# Tuning an antibody against a lactose-specific IIa component

The target is the lactose-specific IIa component of the PTS system from Clostridium thermobutyricum.

Target sequence: MEEVILNLMAHSGEAKSYAMEAINASKNNRFEKSEYLLQKANEELAYAQLSQSTLMQNEKNDSSLKISLLSVQAQDQLMTSMFLIDVAKELISLYLKIN

Starting antibody Fv, with heavy (HC) and light (LC) chains each numbered sequentially: VH: QVQLVQSGSELKKPGASVKVSCKASEYPFALLILNWVKQAPGQGFEWMGWIIASQGLPTYAQGFTGRFVFSLDTSVSTAYLQISSLKAEDTATYYCANQQDHAIQYWGQGTTVTVSS VL: DVVMTQTPPSLPVNPGEPASISCRSSQSLLDDRGKIELHWYLQKPGQSPQLLIYKVSNRASGVPDRFSGSGSGTDFTLKISWVEAEDVGVYFCSQRLDRHITFGGGTKLEIK

This is the structural model for those sequences.
């Protein structure tokens, strides 16, 4: 259980990091690198979503499980990573247009 | 462990289209990172790209951006590779494969497409 | 794209003897985070590929410890400490740096 939550947080963090690197690469006109970094961000997001699915299944199978502050924080990290990736896509598109 | 079962072999004429299916089981379909890989007869592998099922985001390798389309049907847990305007050079075995742990790990059995006049 | 050169293209080996397969990349596979995505696959006759080694040296689940991977930069090696009859097939390396995935040309391992 704790391992699943830690994986969710770790993959969410990696997704955010790759998304920021993708934005930065596009600012420097490195658009092939930016596309690759965004692919890596989406890959990490998929791993985080797999961890979330595992967490949700465990809670469904064990009705005695309680929501912990750590699990809420992990879900928040996932949601923020999804948002950042969406913003990164828009920013990269903008940089493409102004060059 | 994901199980990937592909559609059967196809014999096609140049100019036709083919749609290869890849049905997934034993794994949440929406979480698949599905890669498509081409192996021409007697040759090595050529990565065609991938599609992330949860995001519906196809990425195509260079050389596979035109006549090749990755798609999904979540209602039947199936991914598709469509190849239009078939050429003799498209004769190959096509694999779908799930990516885990940063590597392409679990492969379907392959679908052989033969294009001959 | 990064070109992967595999040697030898054919490798006849007696059962019980060691085998070594080399992959060389056209550029360093070390990414900005100090990681290398270099993987090894075996395709047995009539079968789809199976993952043997991922990230240079990590054995995939169920792979015997007679298989080992090593290397850095541009030069990578798959070693089989003793060859068994079931090891027959074509071995491929693959890489992912800042670009698309590319594969080596393959090494056909055969029993003498």
């Amino acid at each position: 259980m704790e391992e699943v939550i830690l994986n969710l947080m770790a993959h969410s963090g990696e997704a955010k990091s790759y998304a920021m690197e993708a934005i930065n690469a596009s600012k420097n006109n490195r658009f092939e690198k930016s596309e690759y970094l965004l692919q890596k961000a989406n890959e990490e997001l998929a791993y985080a979503q797999l961890s979330q699915s595992t967490l949700m299944q465990n809670e469904k199978n064990d009705s005695s499980l309680k929501i912990s502050l750590l699990s809420v924080q992990a879900q928040d990290q996932l949601m923020t990573s999804m948002f950042l990736i969406d913003v990164a896509k828009e920013l990269i598109s903008l940089y493409l247009k102004i060059n | 462990q994901v199980q990937l079962v592909q559609s059967g072999s196809e014999l096609k004429k140049p100019g036709a289209s083919v749609k290869v299916s890849c049905k997934a089981s034993e794994y949440p379909f929406a979480l698949l990172i599905l890669n498509w890989v081409k192996q021409a007869p007697g040759q090595g592998f050529e990565w065609m790209g991938w599609i992330i099922a949860s995001q519906g985001l196809p990425t195509y390798a260079q050389g596979f951006t035109g006549r090749f389309v990755f798609s999904l049907d979540t209602s039947v847990s199936t991914a598709y590779l469509q190849i239009s305007s078939l050429k003799a050079e498209d004769t190959a075995t096509y694999y779908c494969a799930n990516q885990q742990d940063h590597a392409i790990q679990y492969w379907g059995q392959g679908t052989t497409v033969t294009v001959s006049s | 794209d990064v070109v992967m050169t595999q040697t030898p293209p054919s490798l006849p080996v007696n059962p019980g003897e060691p085998a070594s397969i080399s992959c060389r990349s056209s550029q360093s596979l070390l990414d900005d985070r100090g990681k290398i995505e270099l993987h090894w696959y075996l395709q047995k006759p009539g079968q789809s590929p199976q993952l043997l080694i991922y990230k240079v040296s990590n054995r995939a689940s169920g792979v015997p410890d007679r298989f080992s991977g090593s290397g850095s930069g541009t030069d990578f090696t798959l070693k089989i400490s003793w060859v068994e009859a079931e090891d027959v097939g074509v071995y491929f390396c693959s890489q992912r740096l800042d670009r698309h995935i590319t594969f080596g040309g393959g090494t056909k391992l055969e029993i003498k």

All structures here are computed models, and all binding outcomes are predictions drawn from them rather than measurements.

## The loops around the target's helices

The first mutant combines HC S54->F, LC R96->Y and LC R99->K. HC S54 hydrogen-bonds to target Q49, LC R96 forms a salt bridge with target E43 near the like-charged K40, and LC R99 grazes target E32 and Y36. Predicted binding is sharply reduced, and the starting design remains the running best. The mutant cannot be placed reliably on the target, and the loss cannot be assigned to any one mutation.

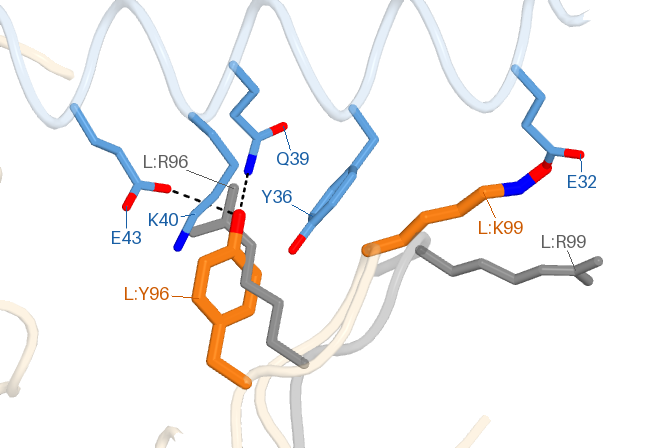
LC R96->Y and R99->K near target E32, Y36, K40 and E43, with old side chains in gray, new ones in orange and target residues in blue. The close-ups each come from a single predicted structure, whose polar contacts are dashed; a bond that most other predictions lack is treated as absent in the text.

HC L31->E puts a charge in CDR-H1, where leucine rests against target Q49 and L50. Predicted binding is essentially unchanged, so leucine stays. The glutamate keeps the L50 contact and hydrogen-bonds to target S53, while HC Q55 gains a bond to the backbone of target N42. These gains may just offset the lost Q49 packing and the cost of drawing a charge out of water.

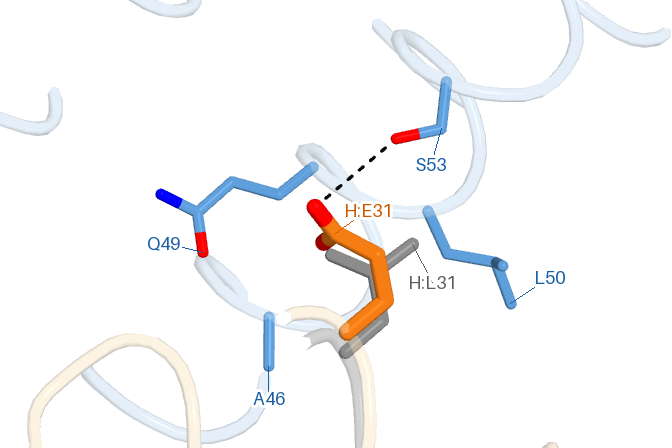
HC L31->E beside target Q49, L50 and S53.

In CDR-L1, LC R33->H replaces an arginine that forms salt bridges with target E14 and E21, hydrogen-bonds to S17 and lies against Y18. The predicted effect is neutral, and the mutation is not kept. Histidine nestles against target Y18 and E21 and hydrogen-bonds to the latter. The salt bridges may be worth less than they look, as often happens where water competes for the charges.

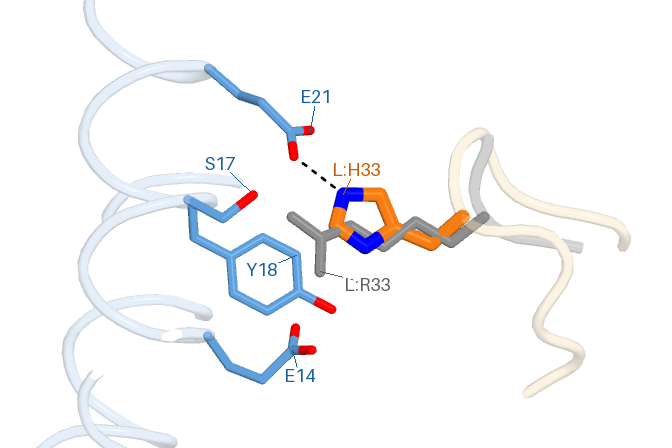
LC R33->H among target E14, S17, Y18 and E21.

LC R33->Q changes the same arginine, alongside HC L31->V at the leucine touching target Q49 and L50, and LC D98->S at an aspartate that brushes target Y36. The modelled interface holds level, and the running best stays as it was. Glutamine hydrogen-bonds to target S17, Y18 and E21, valine keeps leucine's partners, and serine remains at the fringe of Y36. Again, a neutral polar residue seems adequate at LC 33, although the mutations could mask one another.

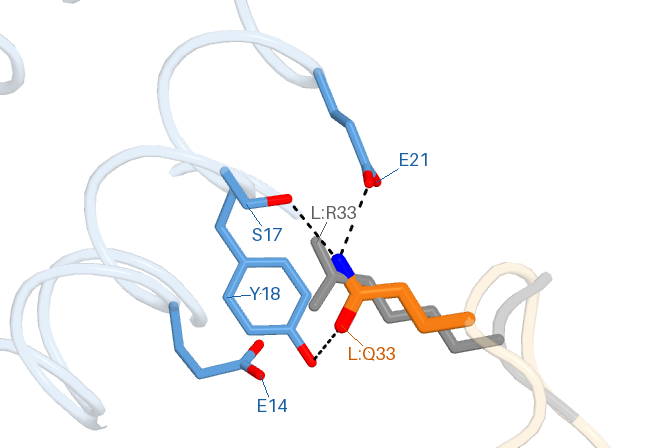
LC R33->Q with target E14, S17, Y18 and E21.

HC S54->T adds a methyl group to the CDR-H2 serine that bonds to target Q49. Predicted binding is about the same, and serine is retained. Threonine only skims Q49, and HC I52 loses its contact with target N42, which suggests that neither interaction is decisive.

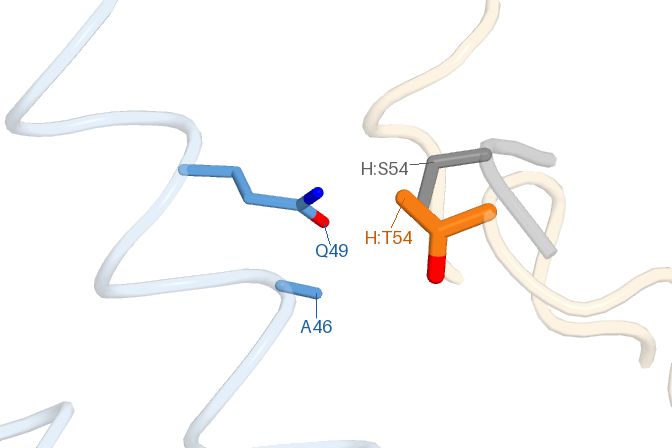
HC S54->T next to target A46 and Q49.

LC L97->F alters a CDR-L3 residue that reaches target Y36 through a backbone hydrogen bond. The predicted effect is neutral, so the starting design still stands. That bond disappears, and phenylalanine finds no lasting partner on the target, so the larger side chain probably has little to offer here.

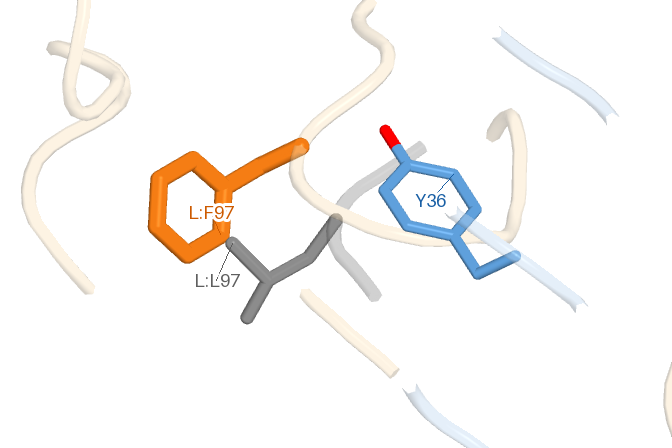
LC L97->F near target Y36.

## CDR-H3 and its heavy-chain neighbours

HC H102->Y changes a CDR-H3 histidine that hydrogen-bonds to target E43 and meets target Y47 through packing and a backbone hydrogen bond. The modelled interface improves, and this mutant becomes the running best. Tyrosine preserves the Y47 interactions, packs against target H11 and E44, and hydrogen-bonds to E44 instead of E43. HC I33 also loses its contact with target E43. The likely advantage is reach: a larger ring covers more of the helical surface, while its hydroxyl suits an acidic neighbourhood.

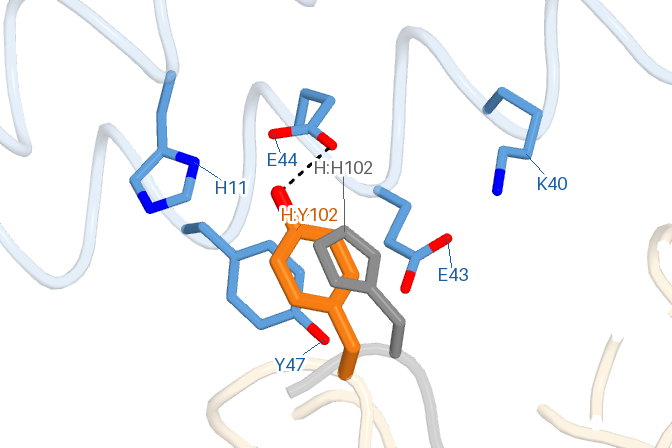
HC H102->Y amid target H11, E43, E44 and Y47.

The next mutant joins HC P28->H and HC Q55->T with the reversal HC Y102->H. The proline grazes target S53, the glutamine rests on target N42, and the tyrosine spans target H11, E44 and Y47. The predicted effect is strongly negative, and none of these mutations is kept.

HC H102 bonds to target E44 and still holds Y47, but no longer packs against H11 or E44. HC H28 and T55 make only glancing contacts, and LC R99 loses a salt bridge to target E35. New contacts from HC Q100 to target L50 and from HC D101 to target H11 apparently do not compensate. Removing tyrosine probably hurts, but the drop exceeds the earlier gain, so the other mutations may contribute.

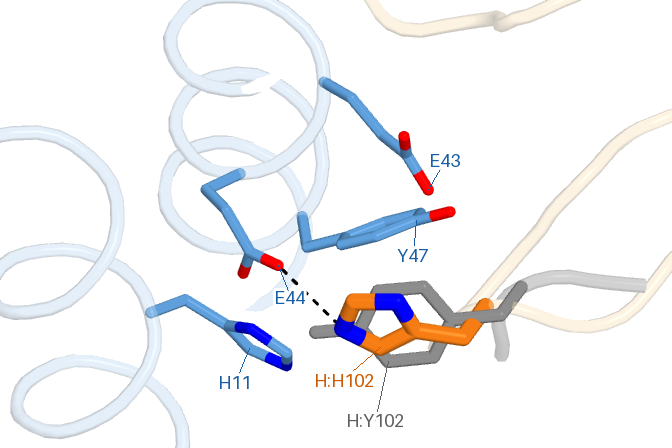
HC Y102->H with target H11, E43, E44 and Y47.

HC S54->A removes the hydroxyl from a serine that, in the running best, only brushes target Q49. Predicted binding is effectively unchanged, and serine stays. Alanine brushes Q49 too, and HC Y102 picks up a hydrogen bond to target H11. Together with the threonine result, this suggests that several small side chains fit at HC 54.

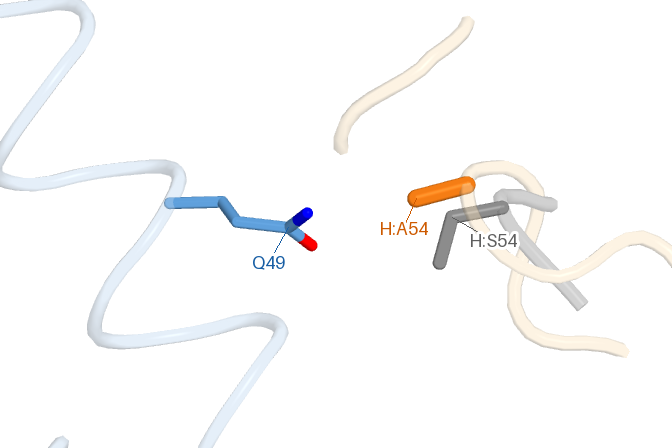
HC S54->A beside target Q49.

HC Y102->L exchanges the ring lying against target H11, E44 and Y47 for a branched aliphatic group. The modelled interface deteriorates badly, so tyrosine remains. No dependable binding arrangement emerges. Leucine has neither a flat face nor a polar group, and hydrophobicity alone appears insufficient here.

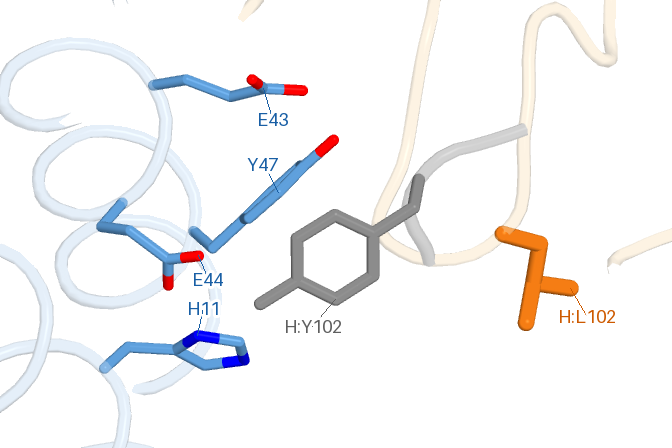
HC Y102->L near target H11, E43, E44 and Y47.

HC L57->K places a positive charge at a CDR-H2 position with no persistent target contact. The predicted effect is positive, and lysine joins HC Y102 in the running best. The contacts do not explain this: lysine also has no stable partner on the target, and the salt bridge from LC R99 to target E35 is lost. Longer-range attraction to this glutamate-rich site is one possibility.

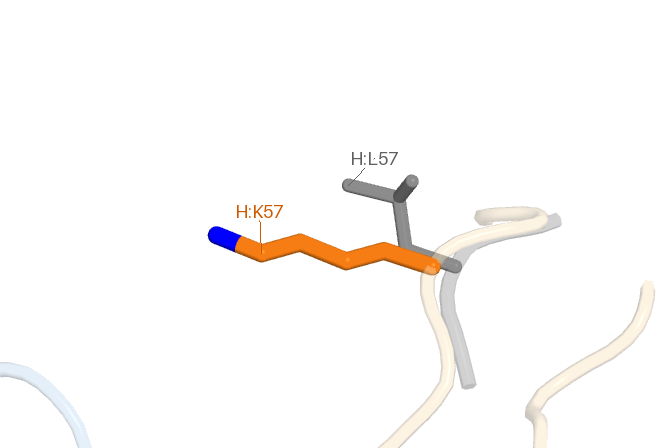
HC L57->K, with no target residue close enough to be drawn.

HC L31->F enlarges the side chain resting on target Q49 and L50. Predicted binding is reduced, and leucine is kept. Phenylalanine nevertheless touches both residues and target S53, while HC Q55 and Y102 gain hydrogen bonds to the target's N42 backbone and H11, respectively. The added contacts do not account for the loss. Since glutamate was tolerated, as was valine in a combination, the rigid ring may be too bulky to sit comfortably.

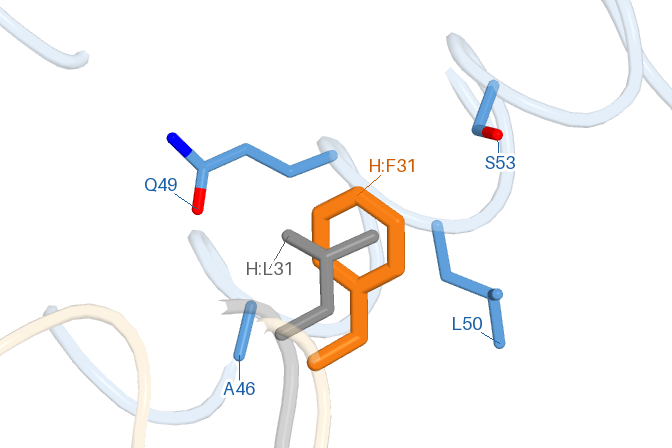
HC L31->F against target Q49, L50 and S53.

HC Y102->I substitutes a beta-branched residue for the tyrosine that bonds to target E44 and contacts H11 and Y47. The predicted effect is heavily negative, leaving the running best as it is. The model yields no trustworthy complex. Like leucine, isoleucine probably cannot reproduce the ring's broad packing or its polar contact.

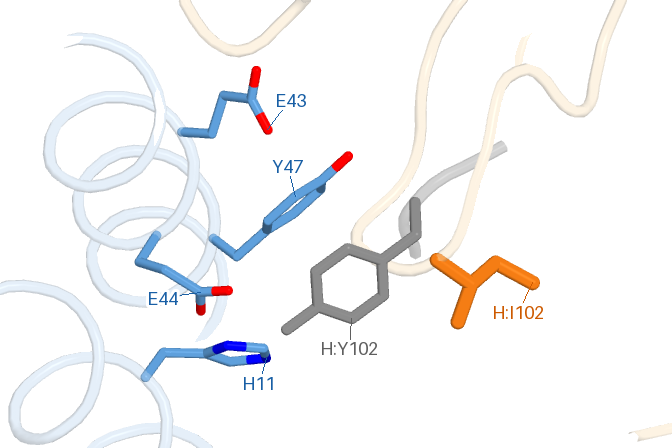
HC Y102->I alongside target H11, E43, E44 and Y47.

HC I33->R replaces a CDR-H1 isoleucine that sits against target A46 and Y47. Predicted binding is greatly reduced, and isoleucine stays. With no reliable placement for the mutant, the reason is uncertain. Target E43 is close enough to suggest a salt bridge, but a long, charged side chain probably fits poorly where a compact hydrophobic one was packed.

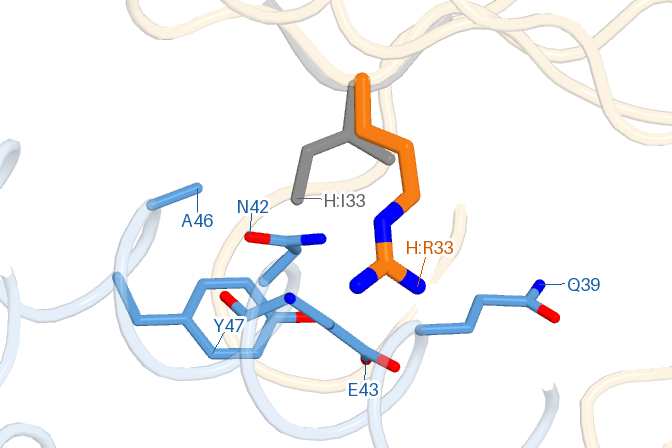
HC I33->R laid onto the earlier design's pose, near target N42, E43, A46 and Y47.

HC Y102->V puts a short side chain in place of the ring spanning target H11, E44 and Y47. The modelled interface deteriorates severely, and the mutation is dropped. Valine gives no well-defined complex either. The aliphatic replacements all suggest that this position needs a ring, hydrogen-bonding capacity, or both.

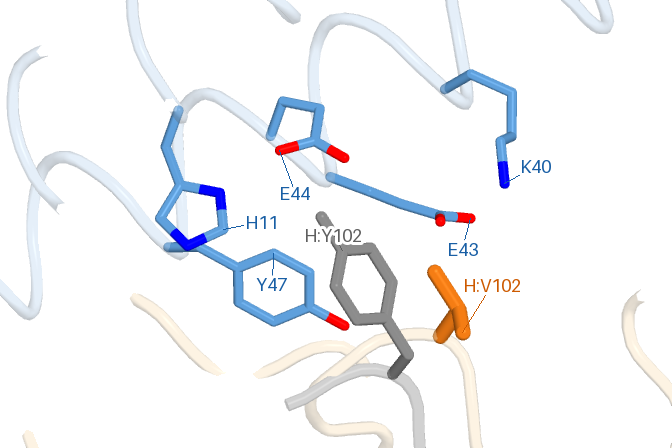
HC Y102->V with target H11, K40, E43, E44 and Y47.

## CDR-L3, CDR-H3 and the helix around target K40

LC R96->Y, L97->H and D98->T rewrite a stretch of CDR-L3. The arginine pairs with target E43 but lies near positive K40, the leucine makes a backbone hydrogen bond with target Y36, and the aspartate grazes Y36. Predicted binding is improved, and all three mutations enter the running best.

LC Y96 packs against target Y36 and K40 and hydrogen-bonds to Q39, whereas LC H97 and T98 only skim Y36. The heavy chain's contacts shift as well. HC L31 reaches target S53, and HC S54 and Q55 bond to target Q49 and the N42 backbone, respectively. HC Y27 loses its contact with target L50, HC Q99 its bond to target Y47, and HC Y102 its packing against target H11.

Replacing charge repulsion near target K40 with aromatic packing is a plausible source of the gain, but no mutant isolates it. LC R96->Y was also part of the poorly performing first mutant, so the accompanying changes seem to matter.

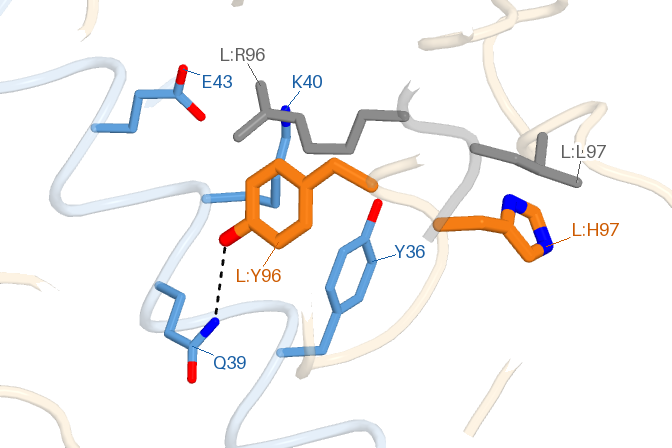
LC R96->Y and L97->H beside target Y36, Q39, K40 and E43.

Another mutant combines HC L31->F, HC Y102->F and LC Y96->F. The leucine now touches target L50 and S53. HC Y102 lies against target E43, E44 and Y47 and bonds to E44, while LC Y96 lies against target Y36 and K40 and bonds to Q39. The predicted effect is strongly negative, and the running best stands. No convincing complex is found. Losing the tyrosine hydroxyls may matter, but HC L31->F was already unfavorable alone, so the contributions cannot be separated.

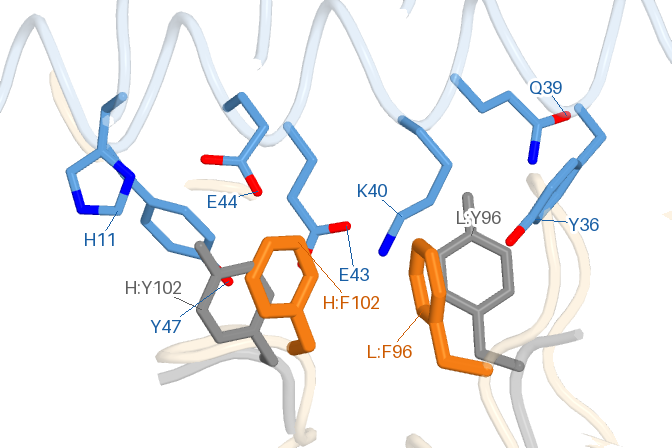
HC Y102->F and LC Y96->F laid onto the earlier design's pose, with target Y36, Q39, K40, E44 and Y47.

## The whole interface

The best design overall carries HC L57->K and H102->Y with LC R96->Y, L97->H and D98->T. Its predicted binding is greatly improved over the start, and its interface is modelled with confidence.

Final sequence: VH: QVQLVQSGSELKKPGASVKVSCKASEYPFALLILNWVKQAPGQGFEWMGWIIASQGKPTYAQGFTGRFVFSLDTSVSTAYLQISSLKAEDTATYYCANQQDYAIQYWGQGTTVTVSS VL: DVVMTQTPPSLPVNPGEPASISCRSSQSLLDDRGKIELHWYLQKPGQSPQLLIYKVSNRASGVPDRFSGSGSGTDFTLKISWVEAEDVGVYFCSQYHTRHITFGGGTKLEIK

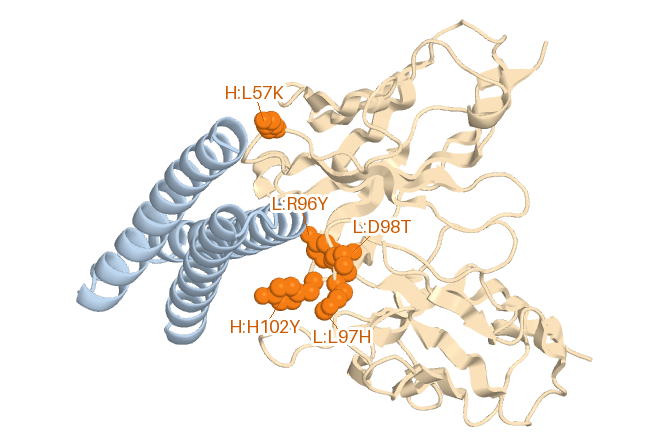
The final complex, with the target in pale blue, the binder in pale orange and side chains that differ from the start as orange spheres.

The predictions favor a binder that lays polar aromatic side chains along the target helix from Y36 to Y47. The clearest preference is tyrosine at HC 102, packing against target E43, E44 and Y47 and hydrogen-bonding to E44. Beside it, compact, hydrophobic HC I33 covers target A46 and Y47. Tyrosine at LC 96, in the company of LC H97 and T98, appears to suit target Y36, Q39 and K40. Lysine is favored over leucine at HC 57, even without steady contact.

HC W50 and Q99 also engage target E43, LC E37 pairs with target K40, and LC R99 pairs with target E32 and E35, although none was tested alone. There is more freedom at LC 33, where polar residues can stand in for arginine, and at HC 54, where small side chains perform alike.

The predictions argue against aliphatic residues at HC 102, arginine at HC 33 and a bulky ring at HC 31. More tentatively, they favor keeping the hydroxyls of HC Y102 and LC Y96.